# Nanobody recognition of a Dyadobacter CN hydrolase domain-containing protein

Target, the CN hydrolase domain-containing protein from Dyadobacter: MLVFIPNQPRQVYSKQYLHADEEPYFIPGRKPVLIRWKERTISFAICYEVFVPEHACNVIQNGADIYIASVAKSAKGVVRAYKRLAQIAGDFGITVLMANSVGYQDNFQSAGFSASWSKDGELAGQLGDEADKLLLFNL

Starting nanobody, numbered sequentially rather than by an antibody scheme: DVQLVESGGGLVQPGGSLRLSCAASESISKGKAMAWYRQGPGEQRELVAVITVDGTTSYADSVKGRFTISRDNAKNMVYLLMSNLRPEDTAVYYCNRPNSEPWGQGTQVTVSS

Here is the predicted structure of the unmutated complex.
């Protein structure tokens, strides 16, 4: 995942917790990436990492108050991801954002439905399956 | 209502051990991650350990291998076992949910010879 902040060098977050089918082909990232922006501390997760309890616990320990998940999920995957991300938001008192792709990729259809959760675990905003939409939320 | 009550602090020699306790109301702790923080003289409050409801933990680098966070969900209690204490661990210790207010009064830990 590439991270761009105005007037700062490009940063790279490498997935720290691989799925078992990724392990033969990739080396896991070893460093957390936390971005300080407008008095907020932003953390990142890639796909499977949202289901790794240690990942969420570690980003909280490092001071995150915003959790951004980048995923590529089918309609079934979105239902499972929504439940988990709402739990993270409510359990840790943290704002959660999910960016999901729209359309066919690899061997499956990404369903869209990018969303946000407030720190009480409630859905705060949601997109449909349309491309090129913006999700607005208050911090 | 008193919602967070920290206890178990005291004066201890370097290398000693203490066990802190936190009584947290059900409205704060049930189904939620809990944490211990500390604040030294003239310093900002820092997070030292986190525990989820199912027992997943994380620690600040400065306390890894020396401190152990645990919880009893049936009793709404959170604990911090501190071992091999150093003068740098001297602080007021607080428990809370992550990213939450208000705070309890805390419990003072003083590590001095």
């Amino acid at each position: 995942m590439l991270v761009f902040i105005p007037n700062q060098p490009r940063q790279v977050y490498s997935k720290q917790y691989l799925h078992a089918d990724e392990e033969p082909y990739f080396i896991p990232g070893r460093k957390p990436v936390l971005i300080r922006w407008k008095e907020r501390t932003i953390s990142f997760a890639i796909c499977y990492e949202v289901f790794v309890p240690e990942h969420a616990c570690n980003v909280i320990q490092n001071g995150a108050d915003i959790y951004i998940a980048s995923v590529a999920k089918s309609a079934k995957g979105v239902v499972r991801a929504y439940k988990r991300l709402a739990q993270i938001a409510g359990d840790f008192g943290i704002t959660v954002l999910m960016a999901n792709s729209v359309g066919y990729q690899d061997n499956f259809q990404s369903a869209g439905f990018s969303a946000s959760w407030s720190k009480d675990g409630e859905l705060a905003g949601q997109l449909g399956d349309e491309a090129d939409k913006l999700l607005l939320f208050n911090l | 209502d008193v919602q967070l009550v920290e206890s178990g602090g005291g004066l201890v020699q370097p290398g000693g051990s203490l066990r802190l306790s936190c009584a947290a109301s059900e409205s704060i702790s049930k189904g939620k991650a809990m944490a211990w923080y500390r604040q030294g003289p003239g310093e900002q409050r820092e997070l030292v350990a986190v525990i989820t409801v199912d027992g997943t933990t994380s620690y600040a680098d400065s306390v890894k291998g020396r401190f152990t966070i645990s919880r009893d969900n049936a009793k709404n209690m959170v604990y911090l076992l501190m071992s091999n204490l150093r003068p740098e661990d001297t602080a007021v210790y607080y428990c809370n949910r992550p990213n939450s207010e208000p705070w309890g009064q805390g419990t003072q830990v003083t590590v001095s010879s």

All structures and binding effects here are computed predictions, not experimental findings.

## 1. N99L

As long as N99L is included, the binder is predicted to fall far short of the incumbent, here the starting design. In CDR3, N99 hydrogen-bonds to the backbone of target F92. Leucine's side chain cannot do this, which may explain why the mutant finds no reliable placement.

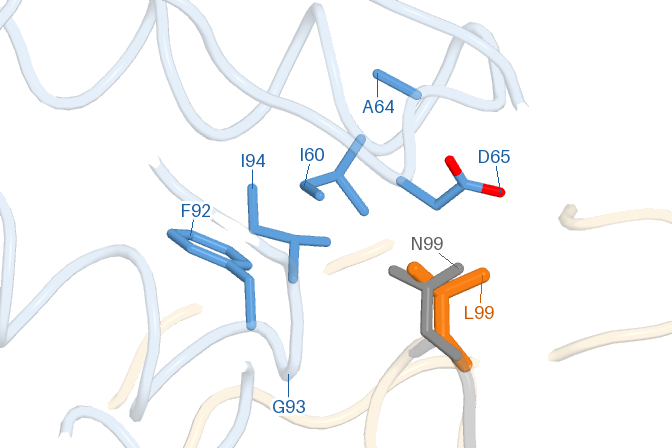
N99L near target D65, F92 and I94, with the old side chain gray, the new one orange and target residues blue. These views use one predicted model apiece and draw its polar contacts as dashes; the text counts only contacts that most of the models share.

## 2. G31L/N99K

If G31L/N99K is introduced, the predicted verdict is improvement, and this mutant becomes the incumbent. K99 trades the bond to target F92 for hydrogen bonds to the backbone of loop residues G63 and A64, a salt bridge with D65 and contact with I94. A long, positive side chain plausibly suits this acidic loop. L31 in CDR1 makes no lasting contact, although the two changes are not tested separately.

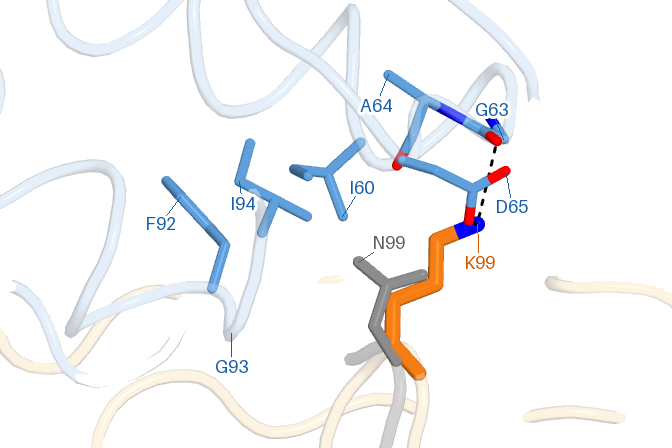
N99K beside target G63, A64, D65 and I94.

## 3. T52A

For T52A, predicted affinity goes up, and the change is kept. In CDR2, threonine lies against target C57 and F92, while alanine touches only F92. Binder A33 regains a backbone-to-backbone hydrogen bond with target D91 that the previous mutant had lost, suggesting that the smaller residue lets CDR1 settle closer.

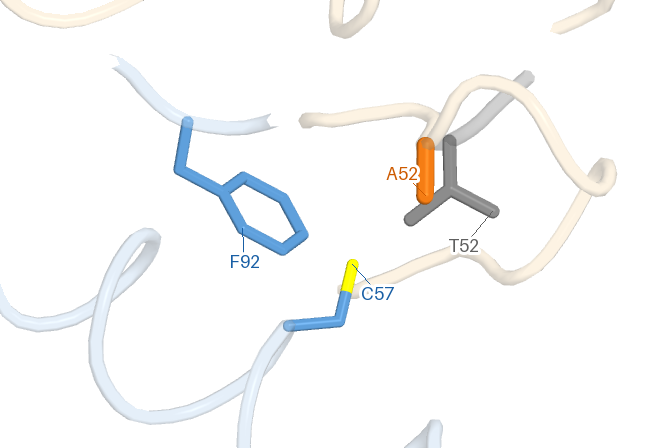
T52A beside target C57 and F92.

## 4. T56K/P98L

In summary, T56K/P98L is a large predicted setback. In the incumbent, T56 of CDR2 rests against target P53, E54 and C57, and P98 of CDR3 against I60. The mutant has no dependable binding mode. Lysine may crowd the helix, or losing proline may loosen CDR3.

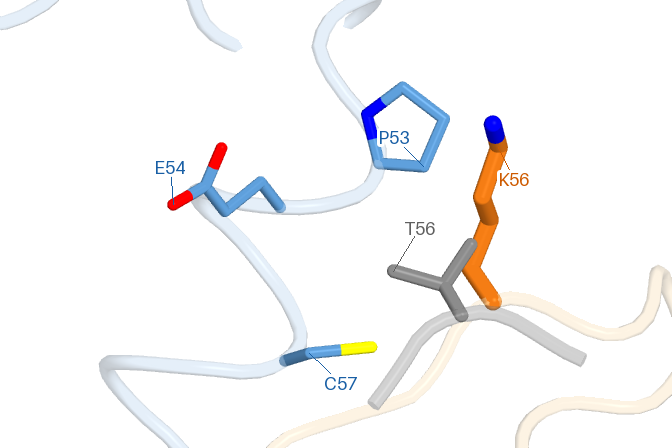
T56K near target P53, E54 and C57.

## 5. S58L/Y59W

As for S58L/Y59W, the binder is expected to bind far worse. In CDR2, S58 sits against target C57, N58 and Q61 and hydrogen-bonds to N58, while Y59 only grazes Q61. The mutant cannot be placed with confidence. Loss of the serine hydroxyl is a plausible cause, but tryptophan's bulk may contribute.

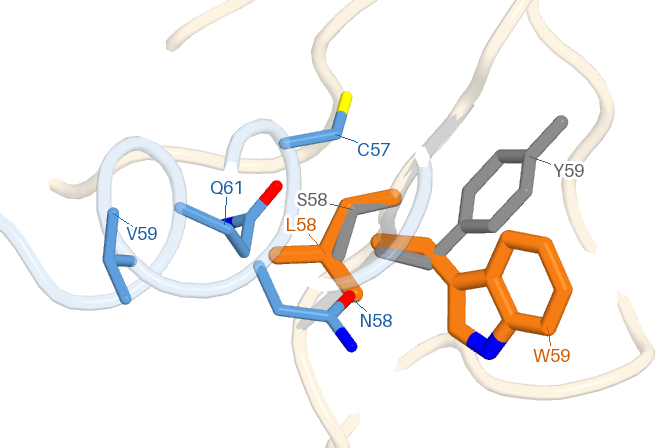
S58L/Y59W laid onto the earlier design's pose, near target C57, N58 and Q61.

## 6. K32N/K99Y

With K32N/K99Y included, the binder is predicted to underperform the incumbent badly. No convincing complex emerges. K32 in CDR1 had leaned on target D91, and K99 had engaged G63, A64 and D65. Both positive charges are gone, and tyrosine cannot form the salt bridge with D65, which may be the greater loss.

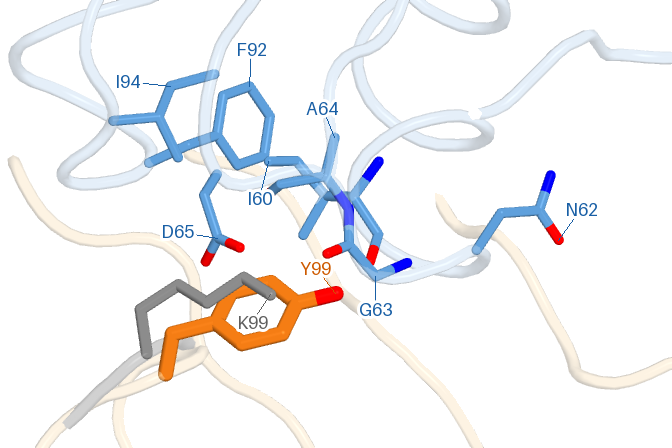
K99Y laid onto the earlier design's pose, near target G63, A64 and D65.

## 7. V50I/T57D

If V50I/T57D is introduced, the predicted verdict is essentially no change, so the incumbent stays. In CDR2, I50 reaches target I60 and F92 as well as Q61, but lacks valine's backbone hydrogen bond to Q61. Binder P98 also loses touch with I60, so gains and losses may cancel. Binder position 57 only brushes target C57 with either side chain.

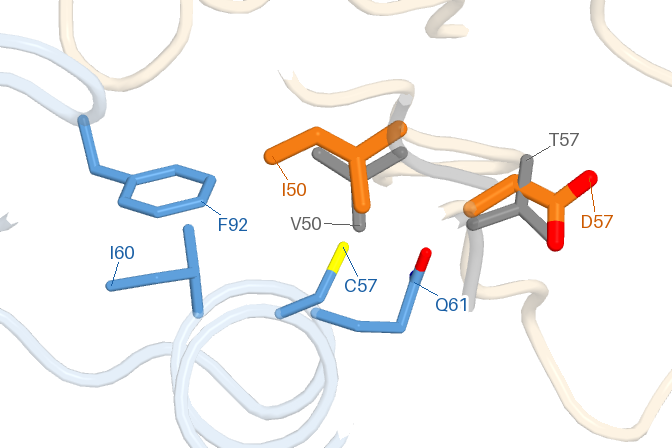
V50I/T57D near target C57, I60, Q61 and F92.

## 8. V53S/Y59G

For V53S/Y59G, predicted affinity rises, giving a new incumbent. Both CDR2 positions previously made only glancing contact. S53 now hydrogen-bonds to target D91 through its backbone and its hydroxyl, a natural partner for a carboxylate. The backbone of G59 bonds to target Q61. Binder A33 also engages D91 more closely, though P98 leaves I60. Neither change can take sole credit.

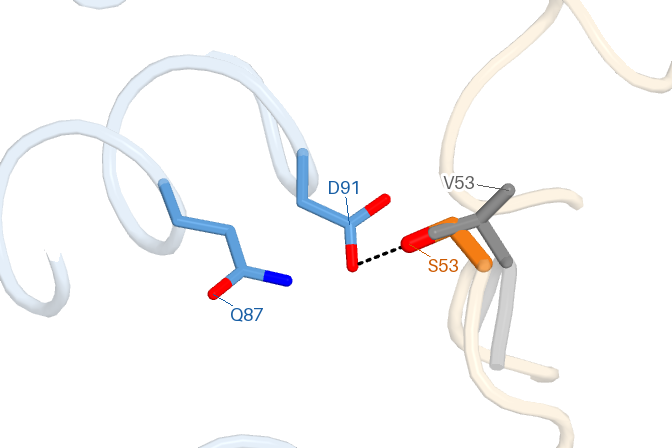
V53S beside target Q87 and D91.

## 9. G59N

In summary, G59N is predicted to be neutral, and it is not kept. Asparagine loses glycine's backbone hydrogen bond and only skims target Q61. That bond therefore seems dispensable, which hints that S53 mattered more in the previous mutant.

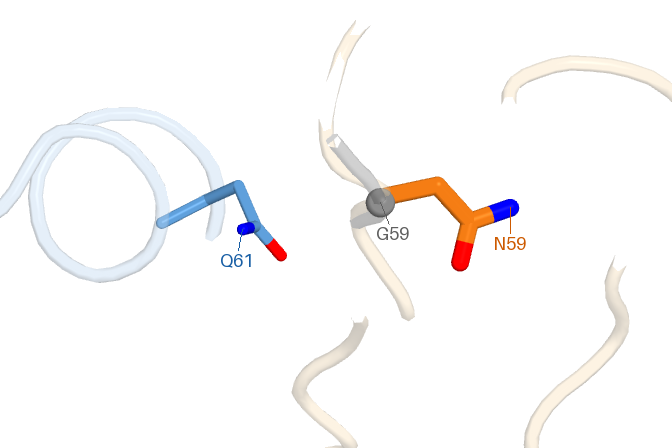
G59N beside target Q61.

## 10. A52T/K99N

As for A52T/K99N, the binder is expected to bind far more weakly. Both positions revert to their starting residues. N99 returns to the backbone of target F92, abandoning the loop and its D65 salt bridge. T52 still touches F92, but binder A33 loses its hold on target D91. New hydrophobic contacts from binder L47 and P98 apparently cannot compensate.

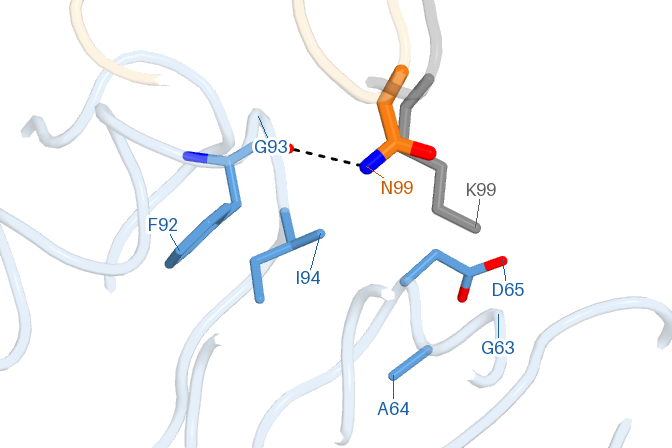
K99N near target G63, A64, D65 and F92.

## 11. K32T/V50Y

As long as K32T/V50Y is included, the binder is predicted to trail the incumbent by a wide margin. T32 retains little of lysine's contact with target G90 and D91. Y50 spreads across target A56, C57, I60 and F92 and hydrogen-bonds to the backbone of P53, and the binder shifts. Binder A33 loses its backbone pairing with D91, framework L47 its bond to Q61, and A52 its contact with F92. The ring probably gains its contacts by displacing better ones.

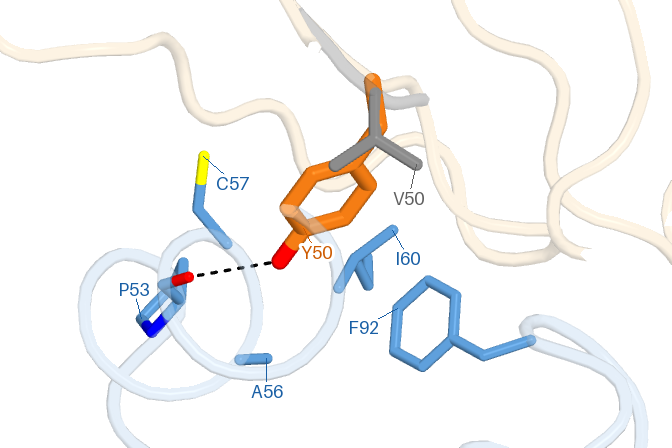
V50Y near target P53, C57, I60 and F92, with the old binder laid onto the new pose.

## 12. S58R/G59F

If S58R/G59F is introduced, the predicted verdict is impairment. R58 keeps serine's neighbours and reaches target E54, but forms no salt bridge and loses the hydrogen bond to target N58. F59 gives up the backbone bond to target Q61. Since N59 lost that bond harmlessly, position 58 is the likelier cause.

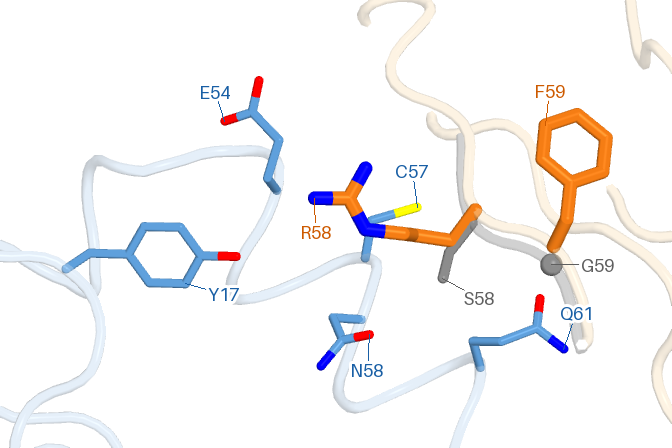
S58R/G59F near target E54, C57, N58 and Q61.

## 13. K32G

For K32G, predicted affinity stays about level, and the incumbent stands. Glycine gives up nearly all of lysine's contact with target G90 and D91. Elsewhere, binder P98 regains target I60 while K99 slips off I94. The K32 side chain appears to contribute little, casting suspicion on K99Y and V50Y in the earlier pairs.

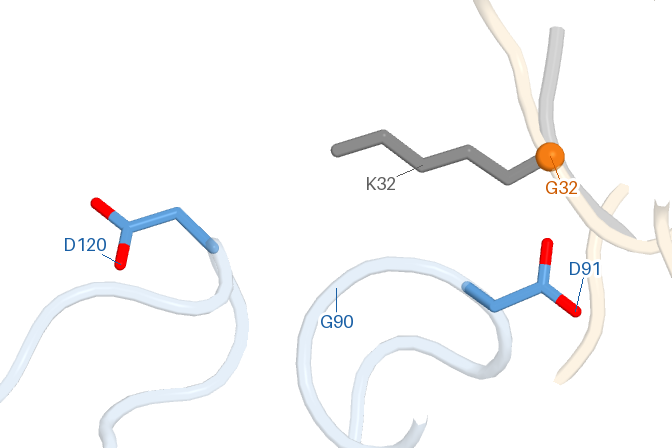
K32G near target G90 and D91.

## 14. A33L

In summary, A33L is a severe predicted setback. In CDR1, A33 nestles against target D91 and F92 while its backbone hydrogen-bonds to D91. With leucine, the binder has no credible placement. So close an approach probably leaves room for little more than a methyl group.

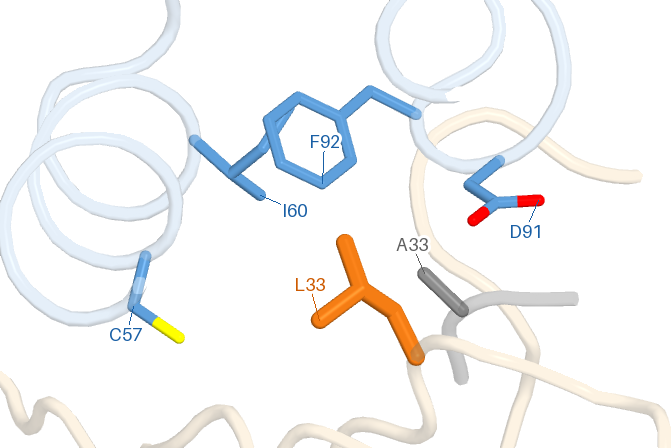
A33L near target C57, I60, D91 and F92.

## 15. K32H/A33Y

As for K32H/A33Y, the binder is expected to bind much worse. H32 still touches target D91, and Y33 extends to target C57 and I60. However, position 33 loses its hydrogen bonds to D91, binder S53 its backbone bond to D91, and A52 its contact with F92. As with leucine, bulk at 33 is the likely problem, although histidine's role is not isolated.

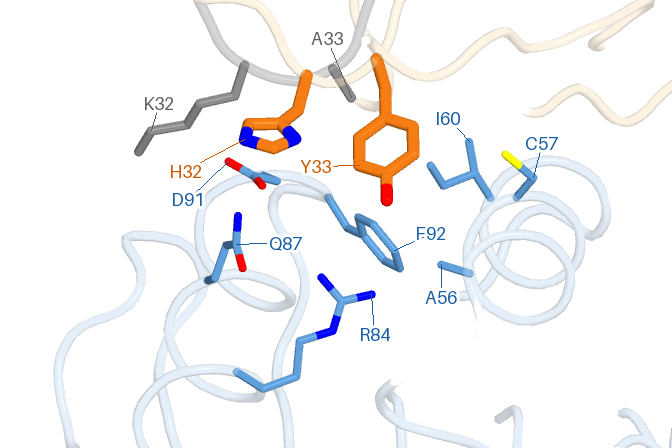
K32H/A33Y near target C57, I60, D91 and F92.

## 16. S58I

With S58I included, the binder is predicted to fall well below the incumbent, a large loss. Isoleucine still touches target C57, N58 and Q61 but cannot hydrogen-bond to N58. The backbones of binder V50 and G59 also lose their bonds to Q61. Every replacement tried at 58 removes the hydroxyl and adds bulk, and either could matter.

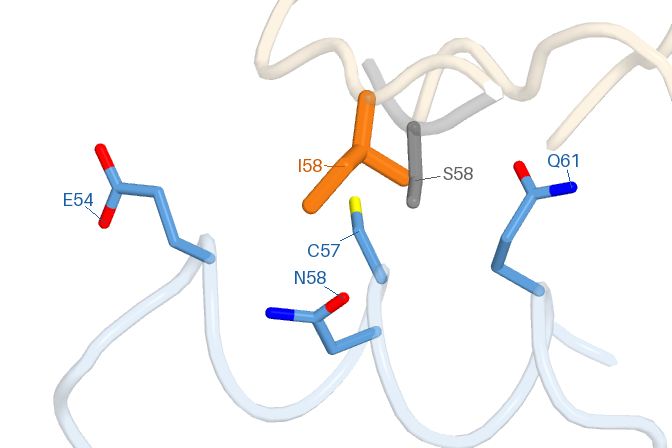
S58I near target C57, N58 and Q61.

## What the target wants

The best design is mutant 8, which carries G31L/T52A/V53S/Y59G/N99K. It is predicted to bind far better than the start, with moderate confidence in the modelled interface.

Final sequence: DVQLVESGGGLVQPGGSLRLSCAASESISKLKAMAWYRQGPGEQRELVAVIASDGTTSGADSVKGRFTISRDNAKNMVYLLMSNLRPEDTAVYYCNRPKSEPWGQGTQVTVSS

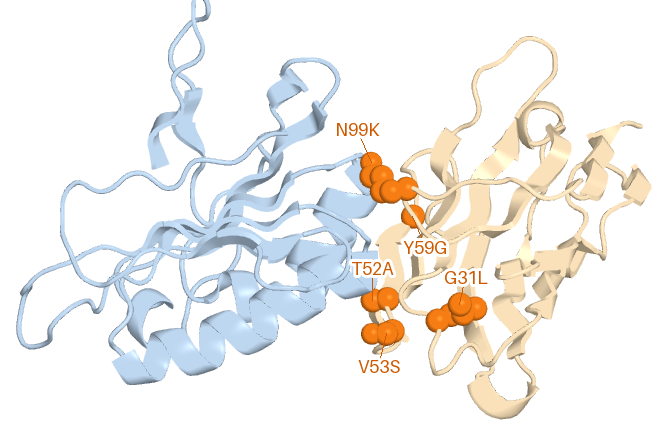
The final complex, with the target pale blue, the binder pale orange and side chains that differ from the start as orange spheres.

The predictions favor small binder residues against the target's helices: alanine at 33 and 52 beside D91 and F92, and serine at 53 and 58 for hydrogen bonds to D91 and N58. At the target's G63–D65 loop, they favor a long, positive lysine at binder position 99.

In support, the backbones of binder L47 and V50 bond to target Q61, R97 bonds to the backbone of G90 and D91, and T56 rests on P53, E54 and C57. Binder position 32 tolerates glycine, 59 accepts glycine or asparagine, and 50 appears to suit valine or isoleucine.

The predictions argue against bulk at 33 or 58, an aromatic ring at 50 and uncharged residues at 99. They do not reward extra hydrophobic contact that costs the hydrogen bonds to target D91 and Q61.